# Editing a nanobody against a C-type lysozyme inhibitor domain

The starting design is a 121-residue nanobody that has no reliably predicted way of sitting on its target, a C-type lysozyme inhibitor domain-containing protein from Synechococcales. All structures and effects on binding here are computed estimates, presumably reasonable but not measured.

Target sequence: MGSSLWRPVLGLLLLQNAVLAVEGEPNPVQPRTMQCRFEGGTWRSSRVADYGSAIELEHPDGSTMTYHFAVDTAPPLGGEAVDNQGSRWLIAKQPAPYQLSFRMASSGRTIDCRS

Starting design: QVQLQESGGGLVQAGGSLRLSCAASRSISSAVFMNWYRQPPGMQRELVATIRSRGNTNYADSVKGRFTISRDRARNTVYLQMNSLKPEDTGVYYCNALLYDSSLGRYVYYWGQGTQVTVSS

Predicted complex (target, then binder):
Amino acid sequence: MGSSLWRPVLGLLLLQNAVLAVEGEPNPVQPRTMQCRFEGGTWRSSRVADYGSAIELEHPDGSTMTYHFAVDTAPPLGGEAVDNQGSRWLIAKQPAPYQLSFRMASSGRTIDCRS
Amino acid sequence: QVQLQESGGGLVQAGGSLRLSCAASRSISSAVFMNWYRQPPGMQRELVATIRSRGNTNYADSVKGRFTISRDRARNTVYLQMNSLKPEDTGVYYCNALLYDSSLGRYVYYWGQGTQVTVSS
């Protein structure tokens, strides 16, 4: 008589994915290298990190400029942004292939980046 | 999720000082940026100061030399020290932080509710 019976299904106590949110989670965005052109100059390698609502861009002098979009949510095609010195920019994102174009409102200064 | 709460605003005479605090409900050590913005009466919100995760700071030209952003990681708090205040510094001051939200799979800005700063002449 094998009462193969049923057995209470405790097993699962069933630890479904008890994933706890961990403070200090790793930053999943990694900078990528793009080819960027400043003011229509030569194309050069620059590191770019696109966080959605903000972009970090390495400039030719090795400094990193940050651009914060004016809206609270990540604009998929770009929009108005302010850099970390207070200057205003219009930034366009092209998602495929990934490209960026930056135009400074006050001077018309430009930056273009391509994959 | 993180909640941010600003404090330290108030009424001050021109030439005076205030220190604003932005306390976070959990660790902000992974924030890419912490920012202070201000919204003057009847105007758009404007970026005032930024502190990056590595500690680098940047300021709007209108406040350079007068304002200092700093962070206390142990208290999960960002500060804005405001010296030599002018009437044009009047407005609601907001902090925000850019953090990865794992449930959404993207970076999100988290905002405080703001603190009023009024500088009288």
């Amino acid at each position: 008589m094998g009462s193969s019976l049923w057995r209470p299904v405790l097993g699962l106590l069933l630890l479904q994915n008890a994933v706890l949110a961990v403070e200090g989670e790793p930053n999943p965005v990694q900078p990528r290298t793009m080819q960027c052109r400043f003011e229509g100059g030569t194309w050069r390698s620059s590191r770019v990190a696109d966080y959605g609502s903000a972009i970090e861009l390495e400039h030719p002098d090795g400094s990193t400029m940050t651009y914060h979009f004016a809206v609270d949510t990540a604009p998929p095609l770009g929009g108005e942004a302010v850099d970390n010195q207070g200057s205003r920019w219009l930034i366009a994102k092209q998602p495929a292939p990934y490209q960026l174009s930056f135009r400074m409102a006050s001077s018309g200064r430009t930056i273009d980046c391509r994959s | 999720q993180v909640q941010l709460q600003e404090s330290g605003g108030g009424l001050v005479q021109a030439g005076g000082s205030l220190r604003l605090s932005c306390a976070a409900s959990r660790s902000i050590s992974s924030a890419v940026f912490m920012n202070w913005y201000r919204q003057p009466p009847g105007m758009q919100r404007e970026l005032v100061a930024t502190i990056r995760s590595r500690g680098n700071t940047n300021y709007a030209d209108s406040v350079k030399g007068r304002f200092t952003i700093s962070r206390d990681r142990a208290r999960n708090t960002v500060y804005l020290q405001m010296n030599s205040l002018k009437p044009e510094d009047t407005g609601v001051y907001y902090c925000n932080a850019l953090l990865y939200d794992s449930s959404l799979g993207r970076y999100v800005y988290y905002w405080g509710q703001g603190t009023q700063v009024t500088v009288s002449s």

Numbering runs sequentially along each chain and follows no antibody scheme. Every edit is made in the binder, whose three variable loops are CDR1, CDR2 and CDR3. Each trial starts from, and is compared with, the best design so far, called the working design.

## Trial 1: R52Y+Y59H+Y107T

Two edits fall in CDR2 and one in CDR3, at positions with no assignable target partners. The predicted outcome is a looser binder than the working design. The variant also lacks a dependable pose, so contacts cannot explain the decline, and the edits are dropped.

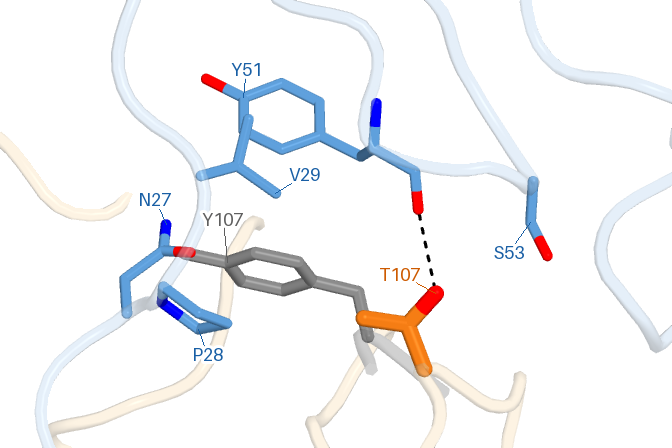
Y107T is shown with the old side chain in gray, the new one in orange, and target residues including N27, P28 and Y51 in blue. In every panel, a dashed line is a polar contact in that particular model; the text goes by what most predictions agree on, which may be fewer bonds.

## Trial 2: L98I+Y109F

These conservative CDR3 edits move a side-chain branch and remove a hydroxyl. According to the prediction, they make the binder worse at holding the target. Its placement remains uncertain, leaving no structural explanation, and neither edit is kept.

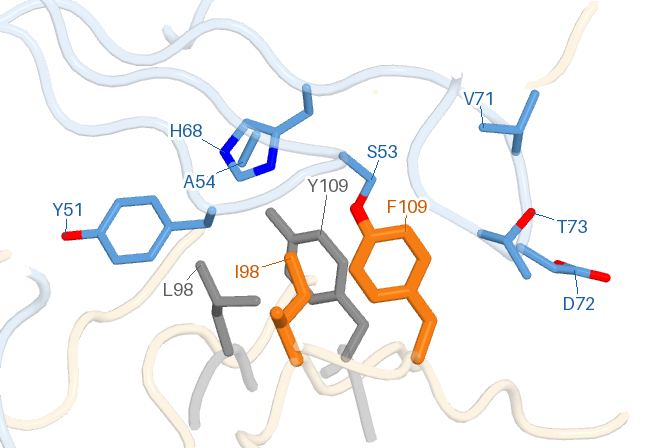
L98I+Y109F is shown near target Y51, H68 and D72.

## Trial 3: Y100I

An aromatic CDR3 residue becomes a smaller, branched hydrocarbon. If this edit is made, the binder is expected to bind worse. Neither version has trustworthy contacts to show why, and Y100 stays.

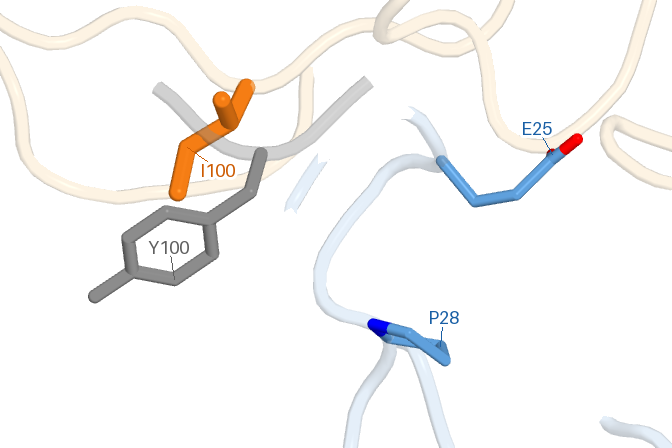
Y100I is shown beside target E25 and P28.

## Trial 4: F33L+R52K+S102D

CDR1 loses a ring, CDR2 exchanges one positive residue for another, and CDR3 gains a negative charge. In this variant, the modelled hold on the target is weaker. There is still no settled pose, and no single edit can be blamed. All three are set aside.

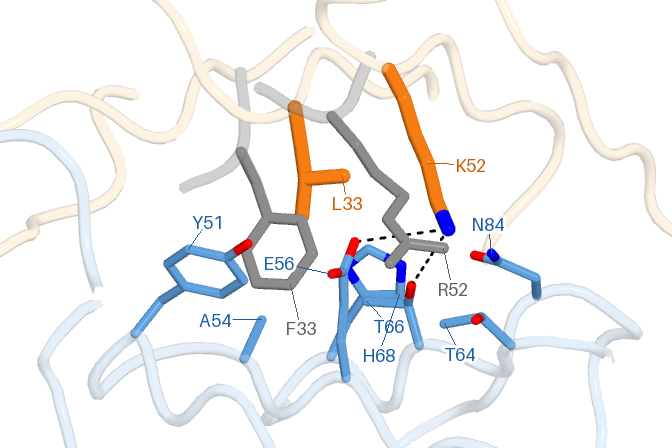
F33L+R52K is shown with target Y51, E56, T66 and H68.

## Trial 5: S27Y+V32P

CDR1 receives a bulky tyrosine and a rigid proline in place of residues with no defined partners. Predicted binding is roughly preserved. Binder Y27 now rests against target E23, and binder P32 against target Y51, but identifiable contacts need not mean a better design. The starting sequence remains the working design.

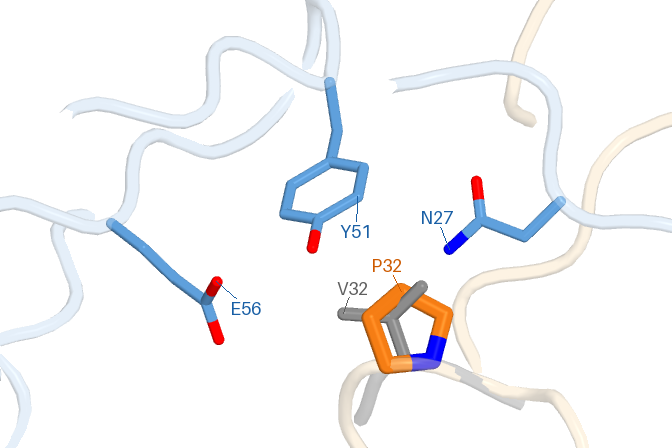
V32P is shown among target N27, Y51 and E56.

## Trial 6: S53R+N58S+Y109R

CDR2 and CDR3 each gain an arginine, while CDR2 position 58 shrinks. None of the old residues has an established contact. Introduce these edits and the prediction is an improvement in binding.

The binder now has a defined pose. Its R53 hydrogen-bonds to the backbone of target E25 and lies against N27, while its S58 hydrogen-bonds to target N84. Binder R109 forms a salt bridge with target D72 and hydrogen-bonds to the target backbone at F69, A70 and V71. Arginine's charge and multiple donors plausibly suit this acidic loop, though no edit is tested alone. All three are carried forward.

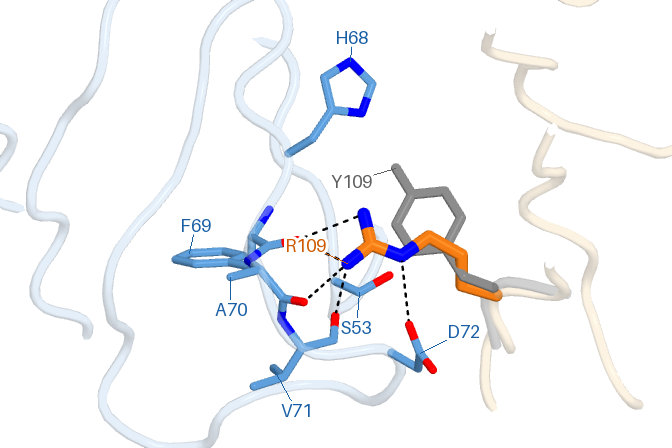
Y109R is shown, with the binders superimposed, near target F69, A70, V71 and D72.

## Trial 7: S30N+R109V

In CDR1, S30 hydrogen-bonds to target E25, while R109 ties CDR3 to the target's D72 loop. The computed result is a far looser binder than the working design. The pose is no longer reliable. Valine can reproduce neither arginine's salt bridge nor its side-chain hydrogen bonds, a likely cause, although S30N may contribute. Both edits are discarded.

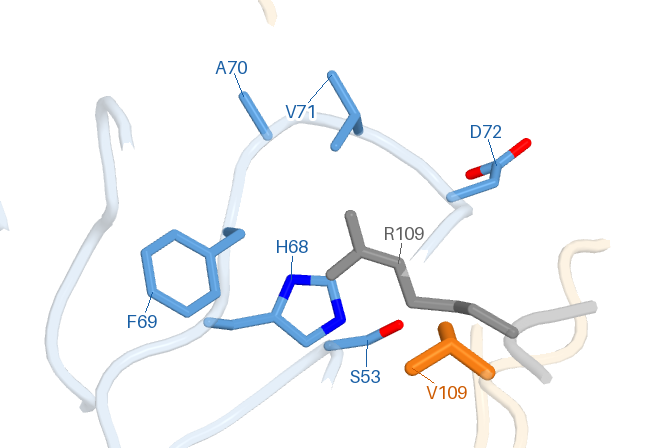
R109V is shown beside target S53 and the stretch from H68 to D72.

## Trial 8: R54Y+L98D

R54 in CDR2 has no consistent partner, whereas L98 in CDR3 leans on target Y51. The prediction makes this variant much worse at holding the target. Its placement becomes uncertain. Putting a carboxylate against an aromatic surface probably carries a cost in lost hydration, but the effect of R54Y cannot be separated. Neither edit is kept.

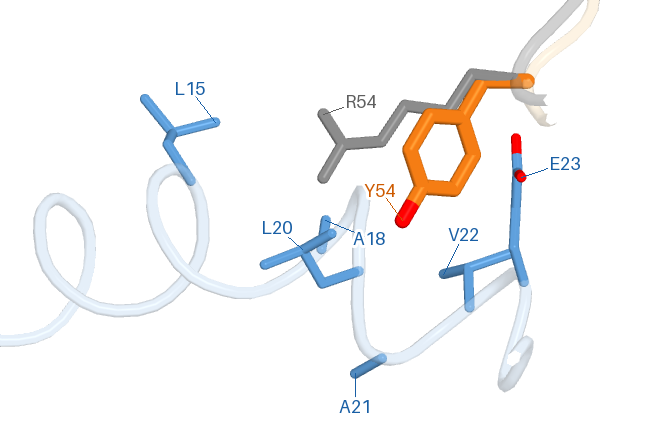
R54Y is shown with target L15, A18, L20 and E23.

## Trial 9: Y107H+R109Y

In CDR3, Y107 hydrogen-bonds to target N27 and covers target P28, V29 and Y51, while R109 pairs with target D72. With these edits, the binder is expected to bind about equally well.

Binder H107 keeps the packing without the hydrogen bond. Binder Y109 meets target S53 and hydrogen-bonds to target H68, which may offset the lost salt bridge. Elsewhere, target N84 loses binder T50 but gains a backbone hydrogen bond with binder S58. The working design stays as it is.

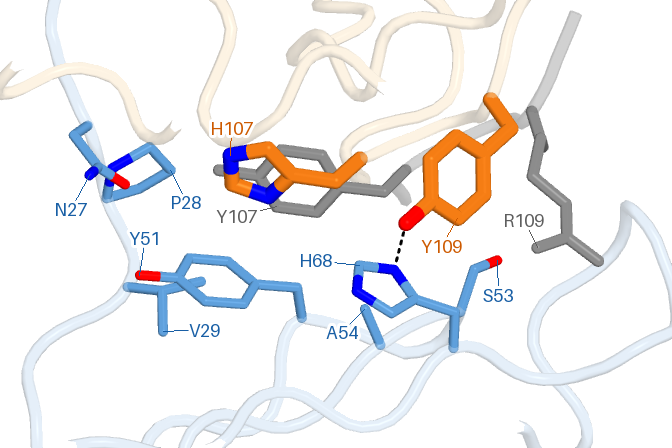
Y107H+R109Y is shown with target P28, Y51, S53 and H68.

## Trial 10: S30H+V32I

In CDR1, S30 hydrogen-bonds to target E25 and V32 touches target Y51. In this variant, the predicted hold is stronger.

Binder H30 settles against target P26, and binder I32 reaches target N27 as well as Y51. Binder R53 gains a salt bridge with target E25, while binder T50 leaves target N84. The larger side chains may fit this target loop more fully, though their shares are unknown. Both join the working design.

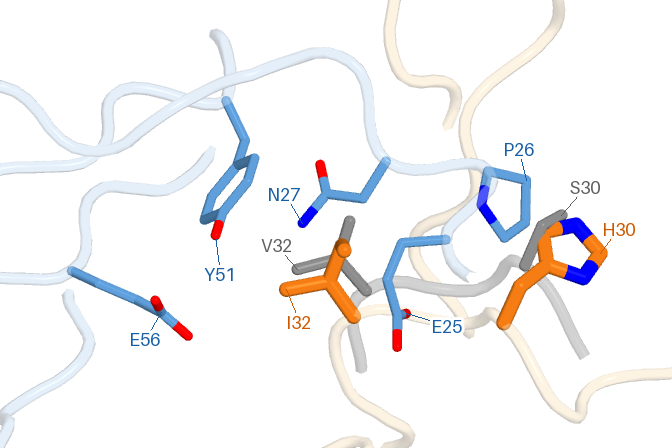
S30H+V32I is shown near target E25, P26, N27 and Y51.

## Trial 11: N35L

N35, at the end of CDR1, only grazes target H68. Under this edit, modelled binding is improved.

Binder L35 sits against the H68 ring. Binder F33 gains contact with target Y51 and E56, and binder R109 hydrogen-bonds to H68, although some contacts elsewhere lapse, including binder L98 with target Y51. Leucine is close to asparagine in size but nonpolar, so it probably offers the ring a better packing surface. This lone edit earns the credit and is kept.

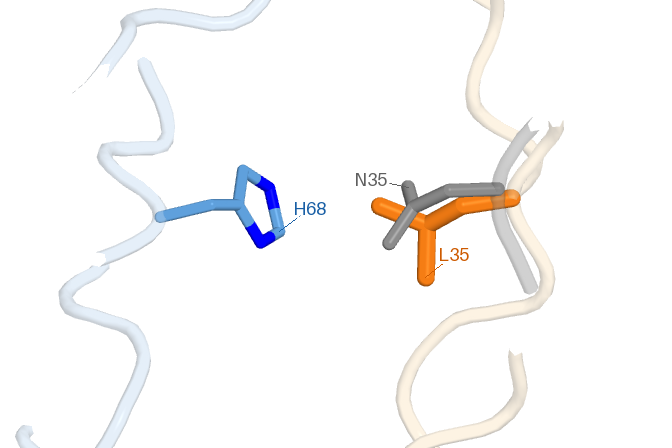
N35L is shown beside target H68.

## Trial 12: R52K

R52 in CDR2 forms a salt bridge with target E56 and rests on target T64. Introduce lysine and there is essentially no shift in predicted binding. Binder K52 retains the bridge but loses T64, and binder W111 loses its packing against target D72. The charge pair appears to matter more than arginine's shape. The working design keeps R52.

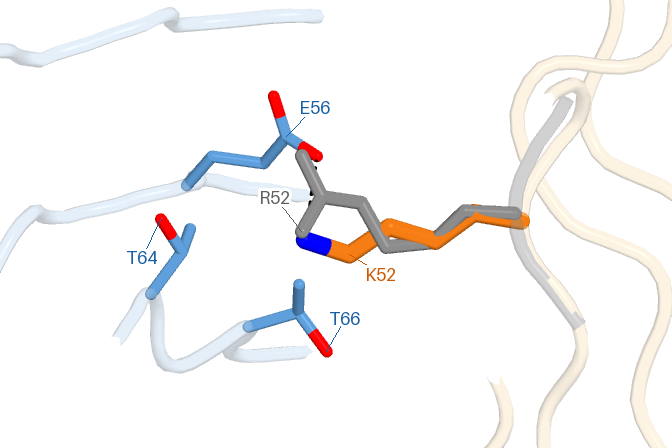
R52K is shown with target E56, T64 and T66.

## Trial 13: R52S+Y100M+Y107F

Binder R52 pairs with target E56, binder Y100 lies against target P28, and binder Y107 hydrogen-bonds to target N27. The variant is predicted to be far looser than the working design.

The pose shifts, and neither S52 nor M100 finds a lasting partner on the target. Binder F107 keeps the ring packing but lacks the hydrogen bond. Losing a salt bridge, a proline contact and a hydrogen bond together probably explains the size of the decline. The edits are dropped.

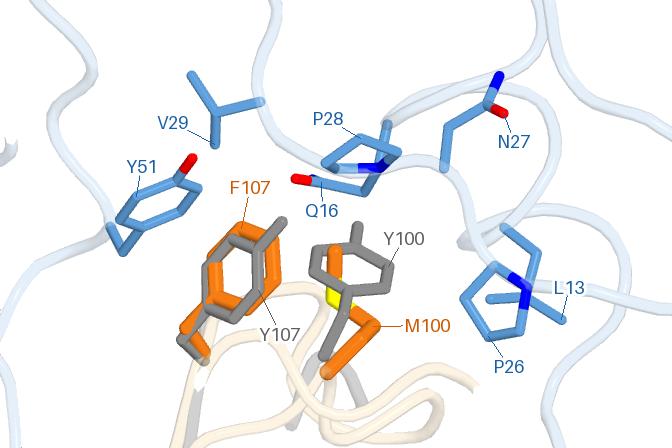
Y100M+Y107F is shown, with the binders superimposed, near target N27, P28, V29 and Y51.

## Trial 14: R52K+Y59L

In CDR2, R52 bridges to target E56, while Y59 merely brushes target N84 and Q85. According to the prediction, the pair makes the binder better at holding the target.

Binder K52 keeps the bridge, binder L59 remains marginal, and binder R109 gains packing against target D72. Since R52K alone is neutral in the same background, the gain points to Y59L, by itself or with lysine. The contacts do not clearly explain it. Both edits are carried forward.

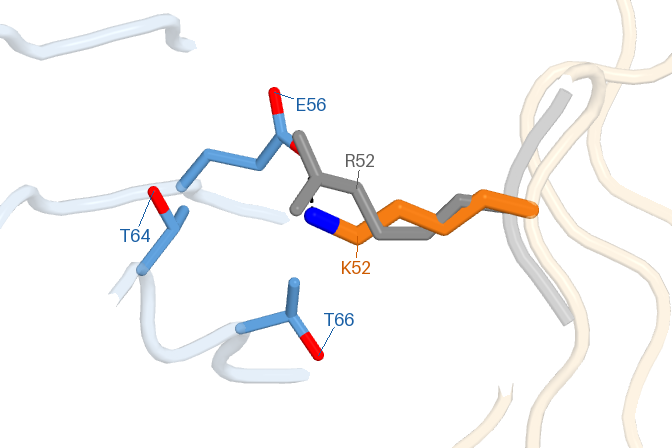
R52K is shown near target E56, T64 and T66.

## Trial 15: F33N

F33 in CDR1 spreads across target Y51, A54, E56, T66 and H68. If it becomes asparagine, the binder is expected to bind far worse. No dependable pose remains. A small polar amide presumably cannot replace a ring covering so much of the target's strand surface, so F33 stays.

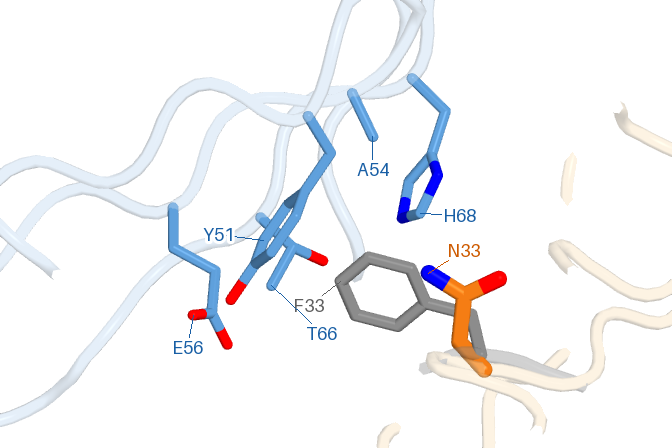
F33N is shown, with the binders superimposed, among target Y51, A54, E56, T66 and H68.

## Trial 16: S29Y+L35N

In CDR1, S29 has no regular partner and L35 presses against target H68. In this variant, the computed hold is much weaker.

Binder Y29 finds no stable contact, and binder N35 scarcely reaches H68. Binder F33 loses target Y51 and E56, although some contacts return elsewhere. This largely reverses trial 11, making L35N the likelier cause without clearing S29Y. Neither is kept.

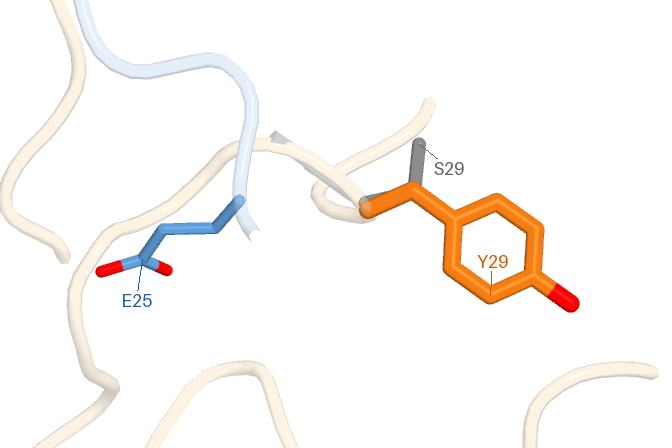
S29Y is shown near target E25.

## Trial 17: I32V+R109Y

Binder I32 touches target Y51, while binder R109 now hydrogen-bonds to target S53 and H68 and lies against D72. Introduce both edits and the prediction is a decline in binding.

Binder V32 still meets Y51, and binder Y109 keeps a hydrogen bond to H68 and makes a backbone one with D72. However, the hydrogen bonds to target S53 disappear, binder Y107 loses its bond to target N27, and binder Y100 slides from target P28 to E25 and P26. Because R109Y is tolerated in trial 9, the cost may depend on I32V or the changed background. Both edits are rejected.

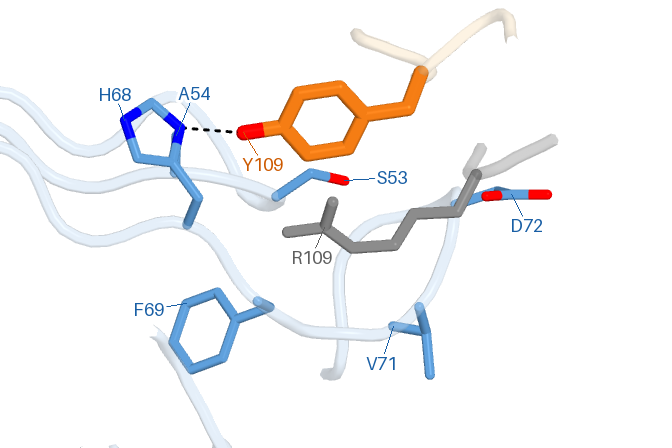
R109Y is shown with target S53, H68 and D72.

## The final design

The best design overall comes from trial 14 and carries S30H+V32I+N35L+R52K+S53R+N58S+Y59L+Y109R. It is predicted to bind far better than the start, with a confidently modelled interface.

Final design: QVQLQESGGGLVQAGGSLRLSCAASRSISHAIFMLWYRQPPGMQRELVATIKRRGNTSLADSVKGRFTISRDRARNTVYLQMNSLKPEDTGVYYCNALLYDSSLGRYVRYWGQGTQVTVSS

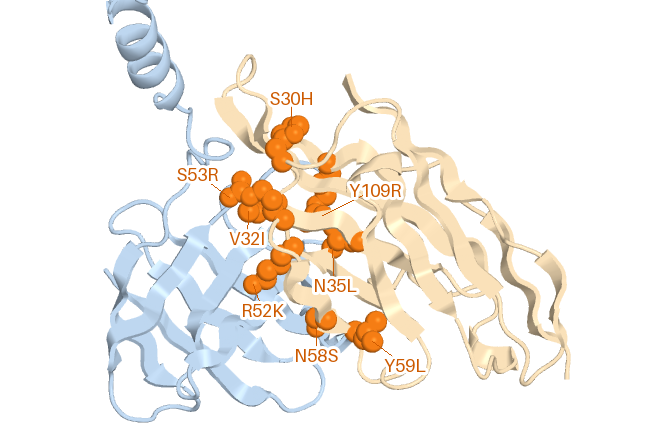
The whole complex is shown with the target in pale blue, the binder in pale orange and side chains that differ from the start as orange spheres.

## What this target wants from a binder

The predictions favor a nonpolar center over the target's strands. Binder F33 supplies a broad ring and L35 a hydrophobic neighbor for target H68, and single edits support both. Around them, binder I32 meets target Y51, and framework L47 meets target H68 and V82. The target loop around P28 appears to suit the binder's tyrosines at 100 and 107, although histidine at 107 is tolerated in one combination.

Polar partners surround this center. At binder position 52, either lysine or arginine supplies the positive charge for target E56. At 109, the predictions favor a long hydrogen-bonding side chain near target S53, H68 and D72, with arginine a safer choice than tyrosine. Binder S58 hydrogen-bonds to target N84, and framework D61 and W111 bond to target Q85 and D72, respectively. Binder H30, R53 and L59 arrive in favorable combinations, but their own roles are less certain.

The predictions argue most clearly against asparagine at binder positions 33 and 35. Serine at 52, aspartate at 98 and valine at 109 are also best avoided, with the caution that each is seen only alongside other edits.